The target is a DUF1214 domain-containing protein.

Target sequence: MDLYARERWFYQATLCSKRMFARNAGPGSIYMMSVKDNKGAFLNGSVNYKLNIPGPVPAGQFWSMTVYDVRNRSEVVTDQNKASLSSLNEKFQTNSDGSIDLYVGPDAPKGFEKQWIKTRPNEGWFTYFRIYGIKEDAVNGKWKLNDFEKL

Starting binder: SVFDKAMEFLDELNSIQKDLLSLLFSAKSIEEVEELREEAKEAFEDLKKDYKKFNKKNMPDEEELFEDFIESVDDVHEQLDELMKLKIKVLKKQ

Computed backbone of the complex, before any changes:
Amino acid sequence: MDLYARERWFYQATLCSKRMFARNAGPGSIYMMSVKDNKGAFLNGSVNYKLNIPGPVPAGQFWSMTVYDVRNRSEVVTDQNKASLSSLNEKFQTNSDGSIDLYVGPDAPKGFEKQWIKTRPNEGWFTYFRIYGIKEDAVNGKWKLNDFEKL
Amino acid sequence: SVFDKAMEFLDELNSIQKDLLSLLFSAKSIEEVEELREEAKEAFEDLKKDYKKFNKKNMPDEEELFEDFIESVDDVHEQLDELMKLKIKVLKKQ
């Protein structure tokens, strides 16, 4: 595939999927996108990352994180068959300070397979972190979403 | 490359959201939040204009492809505006 055709195809694939951008998360809900790590590099499917989520998340209902493939802007598809982690359906291990570590990358850290999303090597990805039933701590400075960091 | 530019637009959308959230956290009056709402409107309109110019310059026959990004900008703006309304409610309690 020549460079122009490859670039045009990728551009079309990354911008044509309406499903990756939820059209209405409901009243009092927000989502925050992550496209780069804490050092300003684009998120890479060949690299393992950690996201530290401070607790408590200001969610009156629940929160989730969904991983999207840059190429087609759709939820990642891997042999894990999983693109989302949710506080509604998951019991996450918590750190001593009440925070939660989520993992994204080609490999799960030992013991954290249930709070890990597999990615495809050599594919870029991004996330939406969604908070359902947003609470006042989201706007009073008590809570902030961190950046991904490379492991 | 065109891939790098597409990611830069997504990164810019994210950066606008993060910057506005930071300013929203720091706002101490309803007047400041209302000024921020106007700033948000302007920032998202400028991003959409830049994206439309990029598409016309680099893919003149592919205008349909930008609709998903434009919709994403509008979705982020709408969700952020709901947070600004929540901040106003919080400030009224003080």

All structures and binding changes here are computational predictions, not experimental observations.

## Mutant 1: F3W, D11A, E71D

With F3W, D11A and E71D, predicted affinity was much higher than for the starting binder, making this the baseline. In binder helix 1, Trp3 lost the old phenylalanine's contact with target Phe10. Ala11 gave up a salt bridge to target Lys36 and packed against Val35 and Lys36, while binder Glu8 took over the bridge. In helix 3, shortening Glu71 to Asp switched its partner from target Lys18 to Arg19, and binder Asp68 paired with target Arg73. The pose shifted too, so no single mutation can take the credit.

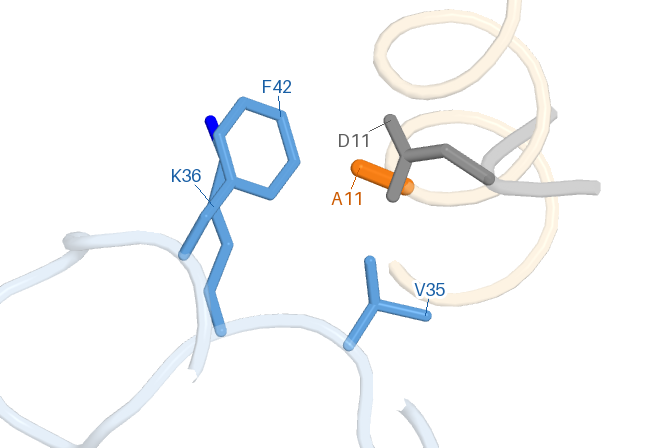
D11A beside target Val35, Lys36 and Phe42, with the old side chain in gray, the new one in orange and target residues in blue. In every panel, a dashed line is a polar contact in that particular model; the text counts only contacts that most of the models share.

## Mutant 2: S72V, V76G

Adding S72V and V76G raised predicted affinity, and both were carried forward. In binder helix 3, Ser72 had only grazed target Tyr31 and Tyr128, whereas Val72 packed against Phe21, a good match of nonpolar surfaces. Val76 had made little contact, but Gly76 hydrogen-bonded through its backbone to target Tyr31. Removing the side chain may have let that ring come closer. Binder Leu24 also gained contact with target Val139, while Asn14 and Gln17 of the binder lost hydrogen bonds to the target backbone.

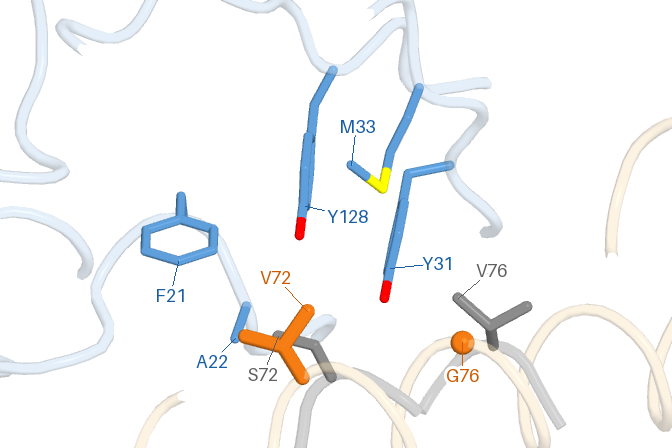
S72V and V76G with target Phe21, Ala22, Tyr31, Met33 and Tyr128.

## Mutant 3: A11V, V90R

Predicted affinity was far lower with A11V and V90R, and the baseline stayed. Binder Ala11 had sat against target Lys36 and Phe42, and Val90, late in helix 3, against target Glu136. The mutant had no reliable pose from which to read new contacts. A branched valine might crowd the space alanine filled, but the arginine could also be responsible.

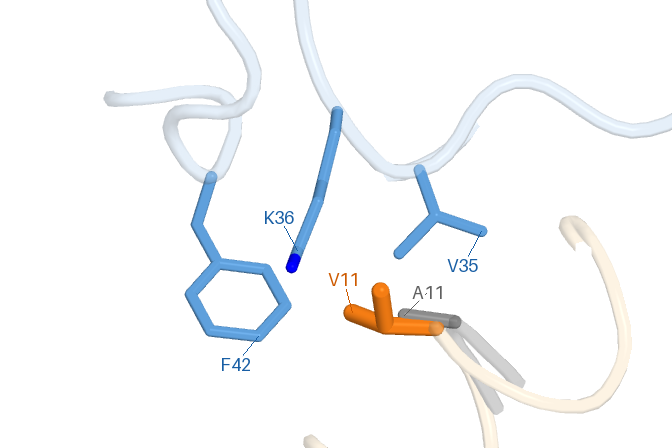
A11V laid onto the baseline's pose, near target Val35, Lys36 and Phe42.

## Mutant 4: L23D, D75G

L23D with D75G gave higher predicted affinity and became the baseline. Binder position 23, in helix 1, had no lasting target contact as either residue. In helix 3, Asp75 had just brushed target Arg23 and Tyr31, while Gly75 made a backbone hydrogen bond to Tyr31. Glycine usually costs helix stability, but close approach to this tyrosine may compensate. Some packing was lost elsewhere, including binder Asn14 against target Met33, and a contribution from L23D cannot be excluded.

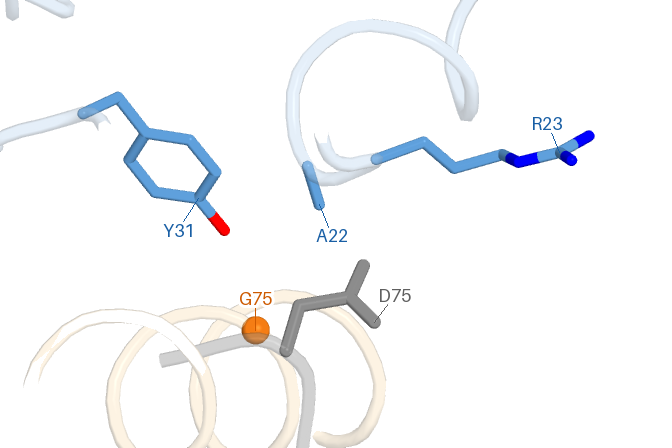
D75G with target Ala22, Arg23 and Tyr31.

## Mutant 5: L10G, V72A, H77E

Combining L10G, V72A and H77E left predicted affinity far below the baseline. Binder Leu10, in helix 1, had packed against target Met33 and Val35, which glycine hardly reached. Ala72 likewise kept only a faint contact with target Phe21. Binder position 77 made no stable contact before or after. Stripping nonpolar bulk from both binding helices probably left the hydrophobic patches poorly covered.

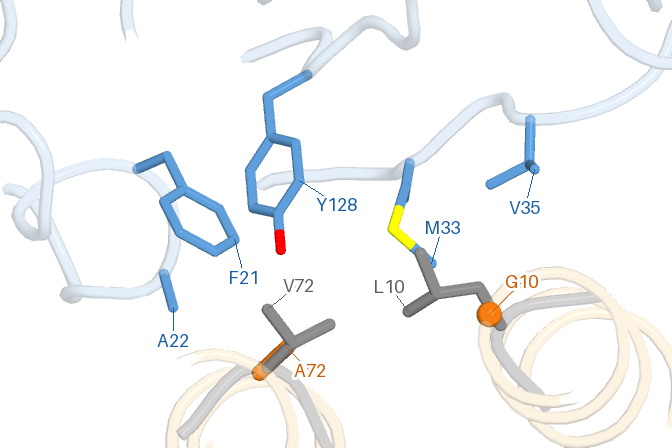
V72A and L10G with target Phe21, Ala22, Met33, Val35 and Tyr128.

## Mutant 6: L10G, E62H

Pairing L10G with E62H also lowered predicted affinity sharply, so neither was kept. Binder Gly10 again left target Met33 and Val35 almost untouched. The pose moved, and binder Ala11 and Leu13 lost their packing on target Phe42 and Met33, respectively. Binder loop position 62 had no consistent contact as Glu or His, which makes the missing leucine the likelier cause, though L10G was never tested alone.

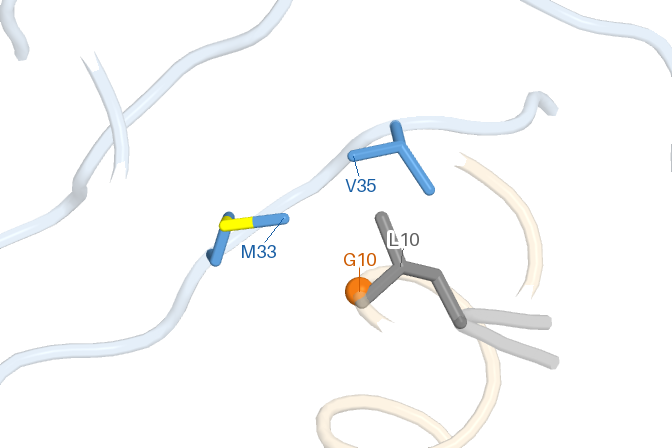
L10G with target Met33 and Val35.

## Mutant 7: E8Y, F25N, L65E

Predicted affinity was essentially unchanged by E8Y, F25N and L65E, and the baseline was retained. Binder Tyr8 still packed on target Phe42 but could not replace the salt bridge to Lys36. Binder Phe25 had covered target Val139, Asn140, Gly141 and Lys144, while the smaller Asn reached only Val139 and Gly141. In helix 3, Glu65 turned a packing contact with target Arg73 into a salt bridge, and elsewhere binder Asn14 gained contacts with target Met33 and Val35. Gains and losses may have cancelled.

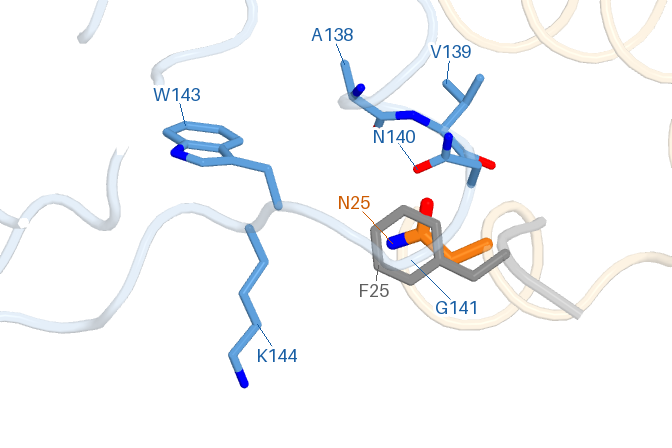
F25N with target Ala138, Val139, Asn140, Gly141, Trp143 and Lys144.

## Mutant 8: S26A, N55G

The S26A and N55G mutant had lower predicted affinity and was dropped. Neither binder position, in helices 1 and 2 respectively, held a target contact before or after. Binder Leu24 did lose target Val139, and Phe25 lost target Lys144. Glycine may have loosened helix 2, but the contacts offer no direct explanation.

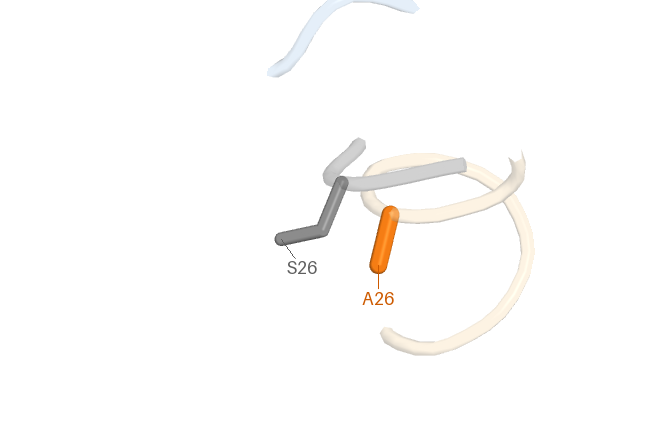
S26A, with no target residue near enough to be drawn.

## Mutant 9: E64R, E67D, E82M

E64R, E67D and E82M, all in binder helix 3, reduced predicted affinity relative to the baseline. Glu67 had formed a salt bridge with target Arg19, and Asp67 lost it, suggesting that reach matters as well as charge. Position 64 traded a marginal contact with target Arg73 for one with Leu15, while bringing positive charge to a basic region. Met82 packed on target Gly28 and Ile30, improving on the glutamate's faint contact with Ile30, but the combination was not kept.

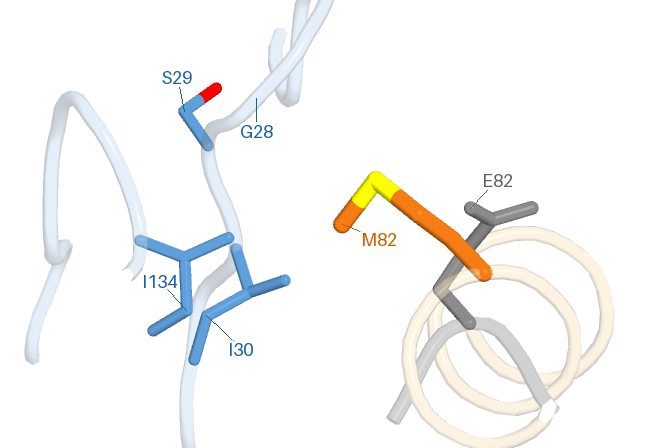
E82M with target Gly28, Ser29, Ile30 and Ile134.

## Mutant 10: L13F, L21V

Predicted affinity fell with L13F and L21V, leaving the baseline in place. Binder Leu13 had packed against target Met33, but Phe13 found no stable partner. Val21 lost the leucine's light contact with target Met32 and Ala138. Further along helix 1, Leu24 and Phe25 lost target Val139 and Lys144, respectively. Both mutations preserved hydrophobicity, so side-chain shape may have been the problem.

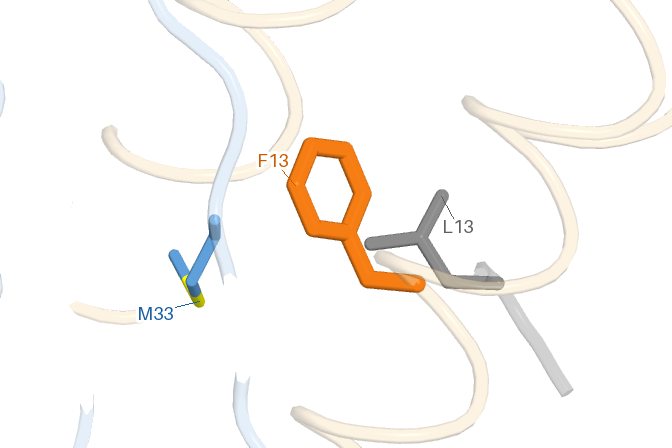
L13F next to target Met33.

## Mutant 11: E8M, L13F

E8M together with L13F came out lower in predicted affinity and was discarded. Binder Met8 lost the salt bridge to target Lys36 and only skimmed Phe42. This time binder Phe13 did pack on target Met33, yet Leu24 and Phe25 again lost contacts around target Val139 to Lys144. The rigid ring may alter how helix 1 sits, although its effect cannot be separated from the lost charge.

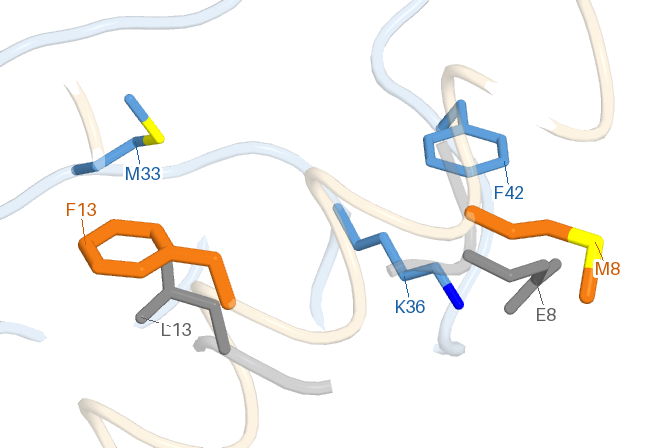
L13F and E8M with target Met33, Lys36 and Phe42.

## Mutant 12: L65D, Q79F

With L65D and Q79F, predicted affinity dropped far below the baseline. Binder Gln79, in helix 3, had hydrogen-bonded to target Asn24 and the Tyr31 backbone while packing on Tyr31. Phe79 packed on Ile30 and Tyr31 but could not supply those bonds. Binder Asp65 replaced packing on target Arg73 with a salt bridge, as Glu65 had in a mutant with unchanged predicted affinity. That points toward the lost amide as the larger cost.

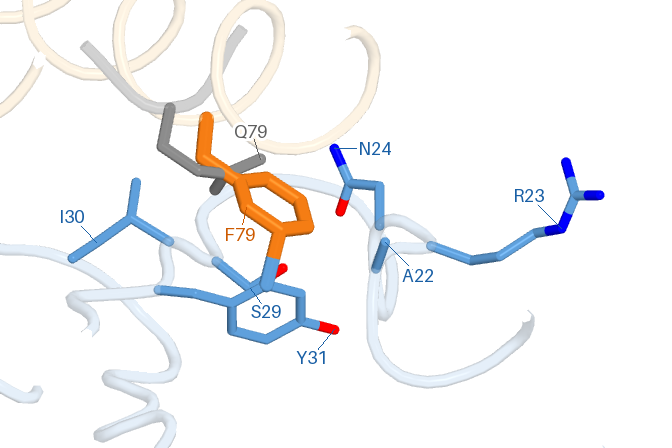
Q79F with target Ala22, Arg23, Asn24, Ser29, Ile30 and Tyr31.

## Mutant 13: E67A, L83V

E67A plus L83V brought a large decrease in predicted affinity, and the baseline held. Binder Ala67 could not bridge to target Arg19. Binder Leu83 had reached target Ile134 and Val139, whereas the shorter valine packed on Ile30 instead. The pose shifted, and binder Gln79 lost its hydrogen bond to target Asn24. Helix 3 probably suffered from losing both a charged and a hydrophobic anchor.

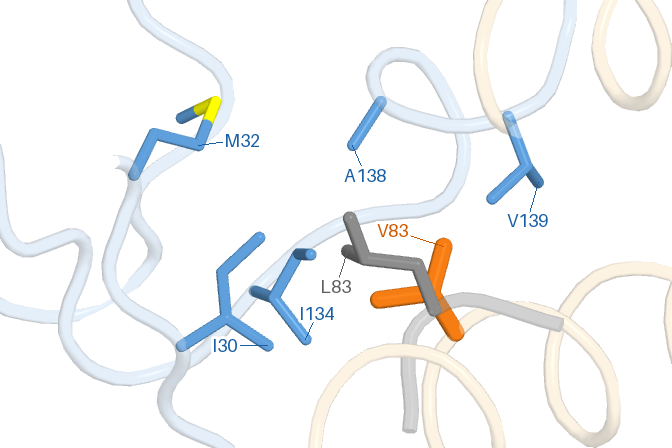
L83V with target Ile30, Met32, Ile134, Ala138 and Val139.

## Mutant 14: A11L, K18F, F25E

Predicted affinity was much lower for A11L, K18F and F25E, which were not retained. No dependable pose emerged, so only the old contacts are known. In binder helix 1, Ala11 had packed on target Lys36 and Phe42, Lys18 had paired with target Asp147, and Phe25 had covered the patch around target Val139. Crowding at 11, a lost salt bridge at 18 and a charge replacing the ring at 25 are all plausible causes.

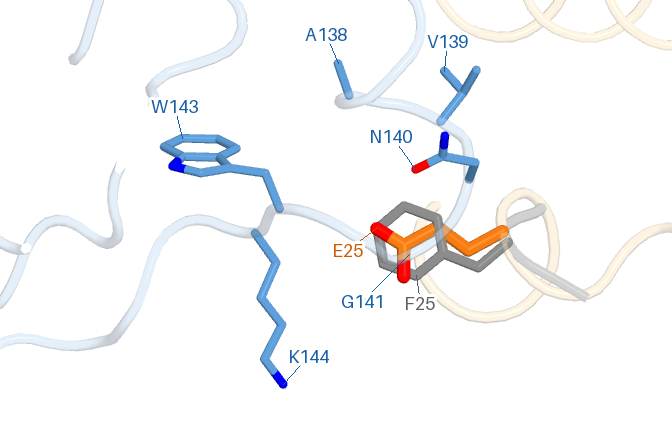
F25E laid onto the baseline's pose, near target Ala138, Val139, Asn140, Gly141, Trp143 and Lys144.

## Mutant 15: L24I, E67I, D68Y

L24I, E67I and D68Y lowered predicted affinity steeply against the baseline. Binder Glu67 and Asp68 lost their salt bridges to target Arg19 and Arg73, respectively. Ile67 made no lasting contact, and Tyr68 merely grazed target Gln12 and Leu15. Binder Ile24 barely reached target Val139, and the pose shifted. Uncharged side chains seem a poor match for this arginine-rich patch.

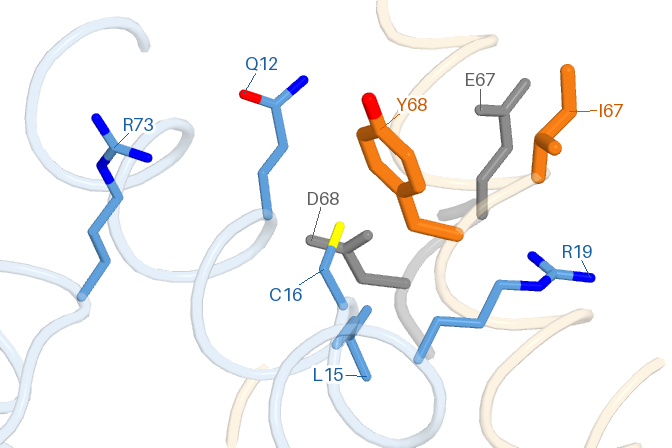
D68Y and E67I with target Gln12, Leu15, Cys16, Arg19 and Arg73.

## What the predictions favor

The best design was mutant 4, carrying F3W, D11A, L23D, E71D, S72V, D75G and V76G. Its modelled interface was confident, and its predicted affinity was much higher than the starting binder's.

Final binder: SVWDKAMEFLAELNSIQKDLLSDLFSAKSIEEVEELREEAKEAFEDLKKDYKKFNKKNMPDEEELFEDFIDVVDGGHEQLDELMKLKIKVLKKQ

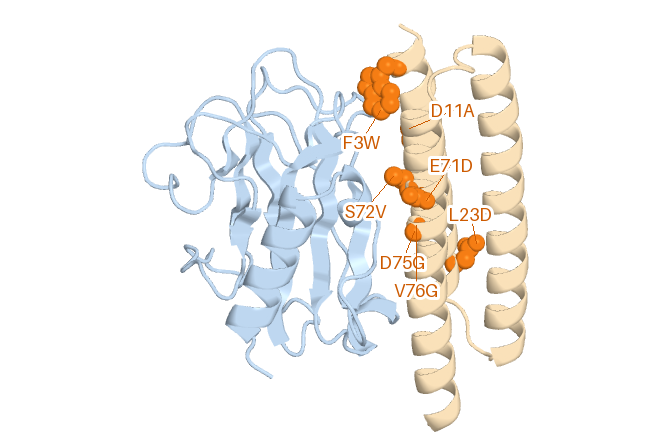
The final complex, with the target in pale blue, the binder in pale orange and side chains that differ from the start as orange spheres.

Mutations always came in groups, so these preferences are inferences. On binder helix 1, the predictions favored leucines at 10 and 13 against target Met33, a small Ala11 beside target Lys36 and Phe42, and Leu24 near target Val139. Binder Met7 added packing on target Phe42 and Val70, and Lys18 paired with target Asp147. Binder Glu8 and Phe25 made good contacts but appeared replaceable in one combination.

On binder helix 3, they favored acidic Glu67, Asp68 and Asp71 facing target Arg19 and Arg73, and nonpolar Val72 on target Phe21. Target Tyr31 was best met by binder glycines at 75 and 76 and the hydrogen-bonding amide of Gln79. Binder Leu83 covered target Ile134 and Val139, with Leu86, Lys87, Val90 and Lys93 extending the interface over target Glu136 and Val139.

The predictions argued against shrinking binder Leu10 or Leu83, putting Val or Leu at 11, placing Phe at 13 or 79, and shortening or neutralizing Glu67.